# Fitting an antibody Fv to an endonuclease surface

This site on the target, an endonuclease, poses a mixed chemical problem. Charged groups, which need partners when they lose contact with water, lie beside hydrophobic side chains on strands and helices. A binder has to accommodate both.

Target sequence: MKWHVYMLRCSDDTIYTGITTDLNRRVEEHNSSLKGAKYTRTRRPTELIYSEQHEDKSSASKREHEIKKFSRVQKLGLLK

Starting Fv: VH: QVQLQQPGSELVRPGASVKLSCKASGYLAPYLSIHWVKQRPGQGLEWIGNIRLLSGKTNYNEKFKRKATLTVDTSSNTAYMELSSLTSEDSAVYFCTVPPFIYWGQGTSVTVSS VL: DVVMTQTPLSLPVSLGDQASISCRSSQSLLNSAGDNSLHWYLQKPGQSPKLLIYKVSDRLSGVPDRFSGSGSGTDFTLKISRVEAEDLGVYFCSQSLGVQPTFGGGTKLEIK

Here is the predicted structure of the unmutated complex.
Amino acid sequence: MKWHVYMLRCSDDTIYTGITTDLNRRVEEHNSSLKGAKYTRTRRPTELIYSEQHEDKSSASKREHEIKKFSRVQKLGLLK
Amino acid sequence: QVQLQQPGSELVRPGASVKLSCKASGYLAPYLSIHWVKQRPGQGLEWIGNIRLLSGKTNYNEKFKRKATLTVDTSSNTAYMELSSLTSEDSAVYFCTVPPFIYWGQGTSVTVSS
Amino acid sequence: DVVMTQTPLSLPVSLGDQASISCRSSQSLLNSAGDNSLHWYLQKPGQSPKLLIYKVSDRLSGVPDRFSGSGSGTDFTLKISRVEAEDLGVYFCSQSLGVQPTFGGGTKLEIK
Repeated sequence: MKWHVYMLRCSDDTIYTGITTDLNRRVEEHNSSLKGAKYTRTRRPTELIYSEQHEDKSSASKREHEIKKFSRVQKLGLLK
Repeated sequence: QVQLQQPGSELVRPGASVKLSCKASGYLAPYLSIHWVKQRPGQGLEWIGNIRLLSGKTNYNEKFKRKATLTVDTSSNTAYMELSSLTSEDSAVYFCTVPPFIYWGQGTSVTVSS
Repeated sequence: DVVMTQTPLSLPVSLGDQASISCRSSQSLLNSAGDNSLHWYLQKPGQSPKLLIYKVSDRLSGVPDRFSGSGSGTDFTLKISRVEAEDLGVYFCSQSLGVQPTFGGGTKLEIK
């Protein structure tokens, strides 16, 4: 089962980082469902700007934590 | 990495329509939201609208709602913009780009002439 | 719509000069994270815009440190401390709050 670490651009031009097994479902949840994150519910629409694949949840969670510590410029560096 | 491929130029007649393409490639391509931007010669940049490749959901600048129609082909990760009822005011370079607006296509130069 | 006003429209310089470009927005660009959503691009003839400065002052990788951005709220400035030939072209500011970005009218940096 593949895990994704992803980033969304929110409507207030902030960046949200998360993990999921299904990018399409999760992006739709962030934009149209009460199942989205509290942070993104008030910042819709959100747009996917980055993802990377991981083989398991542990690896994805570790990477998510790392990315959350990145500066704005470091996050943009992932988009190359 | 995201790459956006656009044709270089289109020559069209007044009153006709033209359909411009923006093909996204890279790992992220199916999930992108493609934004379209117009630039007339020697002029600034105007946002036209955006479309999500996977869902086809759109937002339009009100100024362009009767001029532009955005569609997608999800199997090829290609966004299309159709410009209708062309006039000389539509002669411009049209770029596609993706948030946070780092990656831009090379632009398509549309020339409307009789 | 958020209106972006750039001055000057044309900025003739000699190589080695300092250049300063102003951008004013019709409303505050401050977002919920405390960042101003104001960016600077360089566009060379026949090319697409290239992002130089993100959120007022953050230079992208490969952008020389002679480029610096400042400002807040509605007033922003891009400075080039020593203009080089590769810096010539048209500079745009932009804002990206919400879905619809808007752009300044551009400033052409050119040789006297």

All structures and effects on binding here are computed, not measured, and may be mistaken. Binder residues are marked heavy or light, and numbering is sequential along each chain. Each mutant is built from and compared with the template, the best design so far.

## Light Y54I

What happens when isoleucine replaces this framework tyrosine?

Prediction: Modelled affinity rises, and light Y54I enters the template. The tyrosine rests against target R72 and L76, while isoleucine also reaches V73. A compact aliphatic group probably fits this helix better, even though the light D35 salt bridge, a light K55 hydrogen bond and some heavy S33 packing are lost.

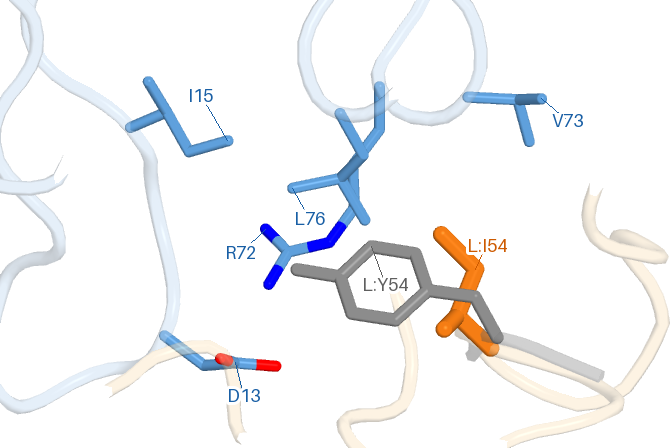
Light Y54I, with the old side chain gray, the new one orange and target residues, including R72, V73 and L76, blue. Each close-up shows one of several predicted models, with close polar atoms joined by dashes; some don't hold up in repeat predictions, and the text doesn't count them.

## Light P101E

How does glutamate fare in place of this CDR-L3 proline?

Prediction: Computed affinity falls sharply. The proline has no consistent target contact, and the mutant cannot be placed reliably, so contacts do not explain the loss. Proline may help shape the loop.

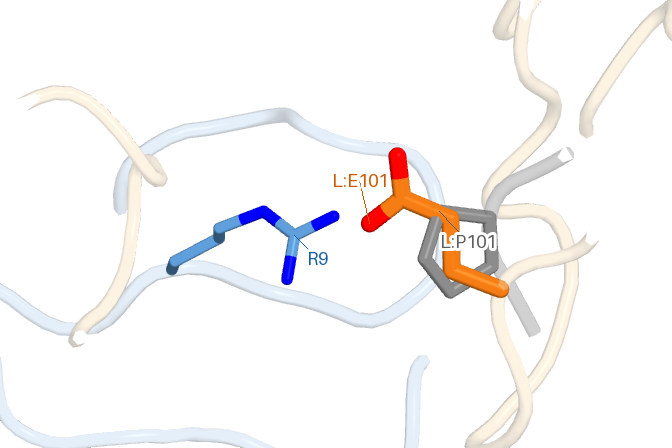
Light P101E with target R9.

## Heavy S33D

What does aspartate do at this CDR-H1 position?

Prediction: There is a large fall in expected affinity. Serine hydrogen-bonds to target E47, whereas aspartate presses a negative charge against that glutamate. Repulsion and the missing bond are likely causes.

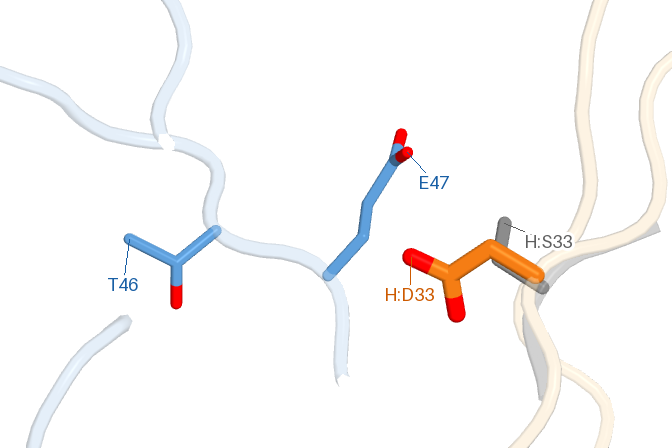
Heavy S33D with target T46 and E47.

## Heavy H35N

What follows when this CDR-H1 histidine becomes asparagine?

Prediction: Modelled affinity falls steeply. In the template, histidine only grazes target E47, and asparagine makes no lasting contact. So faint a contact does not readily explain a loss this large.

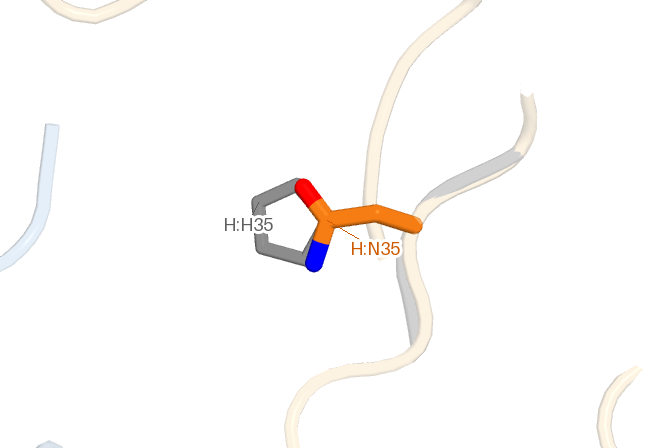
Heavy H35N, with the old binder laid onto the new pose and no target residue near enough to draw.

## Light N31D

How does aspartate compare with asparagine in CDR-L1?

Prediction: Expected affinity falls far below the template's. Asparagine lies against target D12 and hydrogen-bonds to its backbone. The mutant has no dependable pose, but aspartate lacks the amide donor and would plausibly be repelled by this acidic loop.

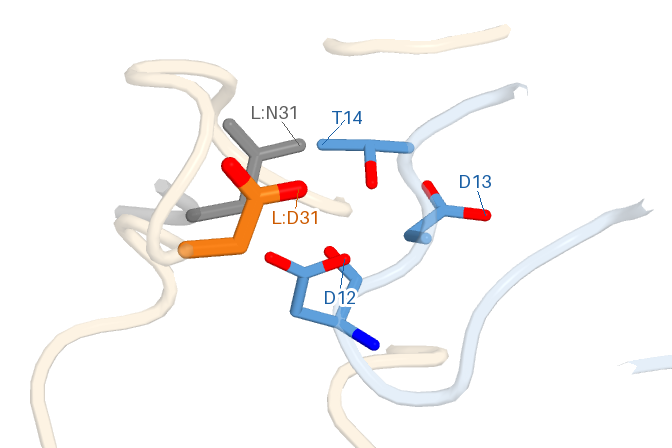
Light N31D laid onto the template's pose, with target D12, D13 and T14.

## Light L97M

What comes of exchanging this CDR-L3 leucine for methionine?

Prediction: The replacement brings a steep fall in computed affinity. Leucine sits against target D12, while methionine only brushes S11 and D12. The branched shape may matter more than hydrophobicity alone. A hydrogen bond gained between heavy Y103 and the target K80 backbone does not compensate.

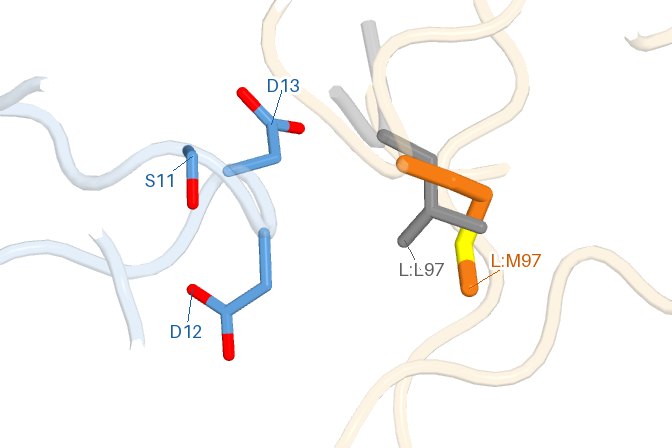
Light L97M with target S11, D12 and D13.

## Heavy S33K

What if this serine becomes lysine?

Prediction: Modelled affinity falls a long way. Serine hydrogen-bonds to target E47, and the lysine mutant finds no convincing pose despite its complementary charge. Taken with the aspartate result, this suggests a need for a small, neutral side chain.

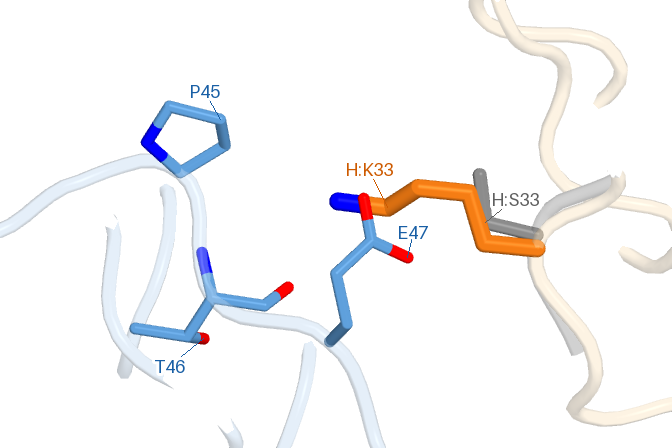
Heavy S33K laid onto the template's pose, with target P45, T46 and E47.

## Light N31T

What is the effect of trading this amide for threonine's hydroxyl?

Prediction: Computed affinity falls greatly. The mutant's placement is uncertain, so its contacts are unknown. Threonine is neutral and polar, but may be too short to reproduce asparagine's hydrogen bond to the target D12 backbone.

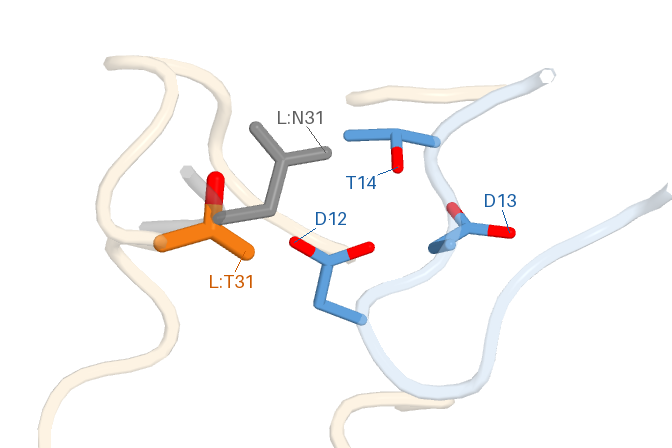
Light N31T laid onto the template's pose, with target D12, D13 and T14.

## Heavy L28R

How does arginine fare in place of this CDR-H1 leucine?

Prediction: Expected affinity rises, so heavy L28R joins light Y54I in the template. Leucine contacts target Y50 and S51. Arginine keeps both, extends to I49 and hydrogen-bonds to its backbone, while heavy S33 regains packing against target E47. Wider coverage of the strand probably helps.

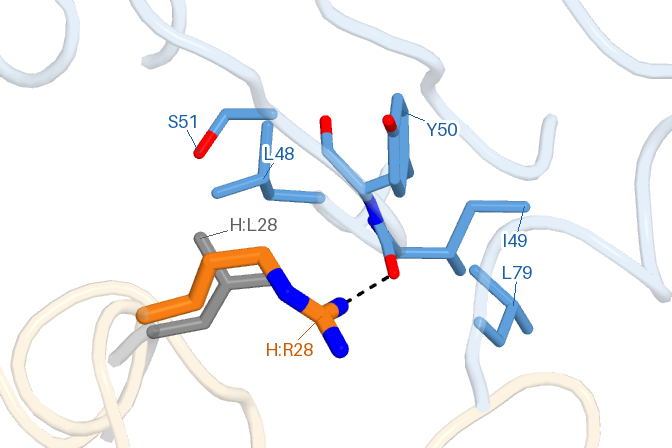
Heavy L28R with target residues including I49, Y50 and S51.

## Heavy R28I

What happens when that arginine becomes isoleucine?

Prediction: Modelled affinity rises again, and the template now carries heavy I28 with light I54. Isoleucine gives up the backbone hydrogen bond but adds target L48 to the contacts with I49, Y50 and S51. Light N31 also gains a bond to the target D13 backbone. Across leucine, arginine and isoleucine, the benefit seems to follow strand coverage rather than charge.

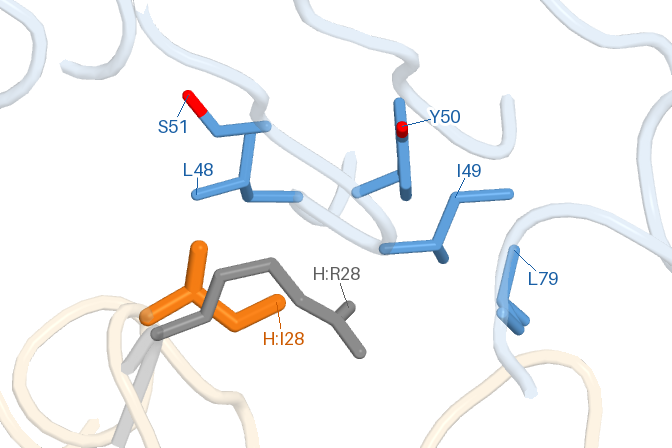
Heavy R28I with target L48, I49, Y50, S51 and L79.

## Heavy F101Y

What does adding a hydroxyl to this CDR-H3 ring do?

Prediction: Computed affinity stays about level, and the template keeps phenylalanine. Either ring only skims target R9, so the hydroxyl appears to have little to engage. Light N31 loses its bond to the target D13 backbone without evident cost.

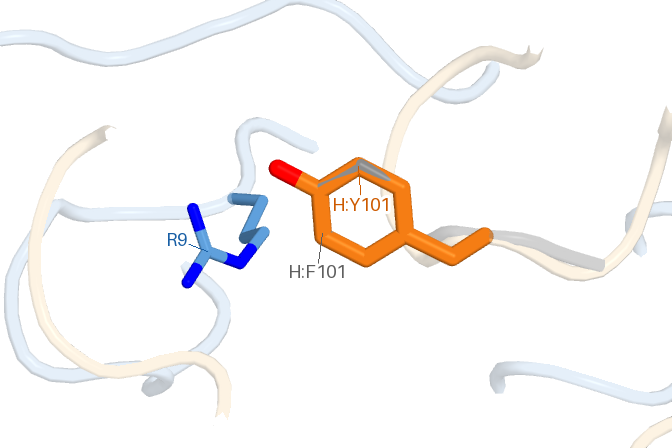
Heavy F101Y with target R9.

## Light N31V

How does nonpolar valine compare with asparagine here?

Prediction: A large fall in expected affinity follows. Asparagine hydrogen-bonds to the backbone of target D12 and D13, whereas valine scarcely reaches D12. The pose shifts, light S32 loses its bonds to target D12 and R43, and heavy I102 leaves target L76. The aspartate, threonine and valine results together suggest that the amide anchors this loop.

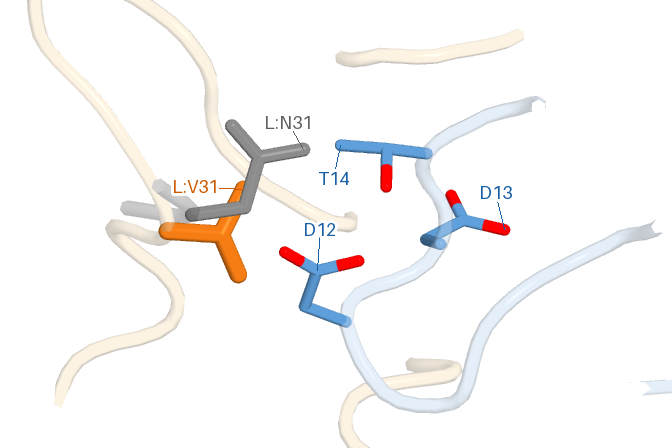
Light N31V with target D12, D13 and T14.

## Heavy R52N

What results from shortening this CDR-H2 arginine to asparagine?

Prediction: Modelled affinity falls sharply. Arginine hydrogen-bonds to target N31 and the backbone of target T46. Asparagine holds no steady contact, and the Fv adopts a different pose. Arginine's reach may help set the binding orientation.

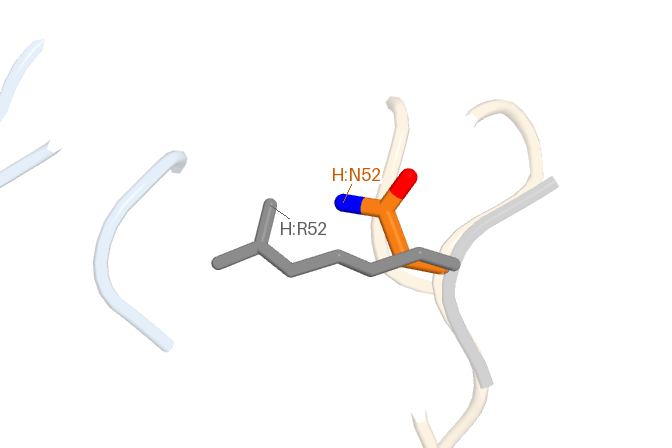
Heavy R52N, with the old binder laid onto the new pose and no target residue near enough to draw.

## Heavy Y31T

What if threonine takes the place of this CDR-H1 tyrosine?

Prediction: Computed affinity falls. Tyrosine covers target L23, N24 and L48. Threonine hydrogen-bonds to target N24 and touches V27 and L48, but leaves L23, and heavy S33 loses its bond to target E47. The new contacts apparently do not repay those losses.

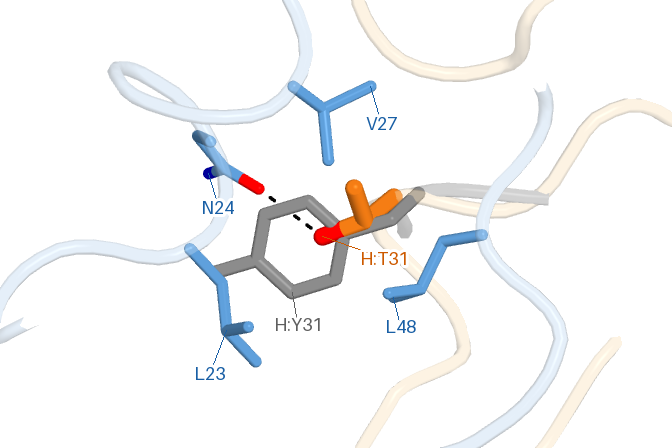
Heavy Y31T with target L23, N24, V27 and L48.

## Heavy Y103F

What does removing this CDR-H3 hydroxyl do?

Prediction: Expected affinity is essentially unchanged, and tyrosine stays in the template. Phenylalanine still rests on target L79 but cannot form tyrosine's hydrogen bonds to the L79 and K80 backbone. Those bonds seem to add little, perhaps because water serves equally well.

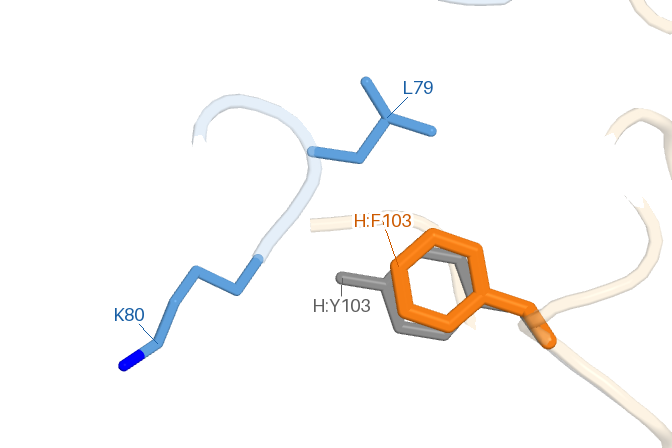
Heavy Y103F with target L79 and K80.

## The final design

The best design carries heavy L28I/light Y54I. Its predicted affinity rises far above that of the starting Fv, and its interface is modelled with confidence.

Final Fv: VH: QVQLQQPGSELVRPGASVKLSCKASGYIAPYLSIHWVKQRPGQGLEWIGNIRLLSGKTNYNEKFKRKATLTVDTSSNTAYMELSSLTSEDSAVYFCTVPPFIYWGQGTSVTVSS VL: DVVMTQTPLSLPVSLGDQASISCRSSQSLLNSAGDNSLHWYLQKPGQSPKLLIIKVSDRLSGVPDRFSGSGSGTDFTLKISRVEAEDLGVYFCSQSLGVQPTFGGGTKLEIK

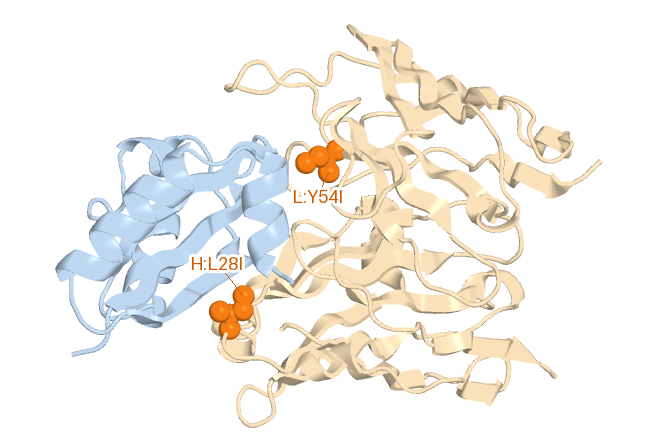
The final complex, with the target pale blue, the binder pale orange and heavy L28I/light Y54I as orange spheres.

## What this target wants

The predictions favor branched hydrophobic side chains at two patches: heavy I28 along the target strand from L48 to S51, and light I54 against target R72, V73 and L76. Both widen the local packing.

At the polar contacts, they favor precise size and hydrogen-bonding ability. The target's acidic D12 and D13 segment suits the amide of light N31, with light L97 alongside. Target E47 suits the small, neutral heavy S33, while target N31 and T46 suit the long heavy R52.

An aromatic ring is preferred to threonine at heavy 31, and either phenylalanine or tyrosine serves at heavy 101 and 103. Heavy H35 and light P101 are worth keeping, although their contacts do not explain how much they matter.

The predictions argue against either charge at heavy 33, an acid or a short branched residue at light 31, methionine at light 97, and shortening heavy 52.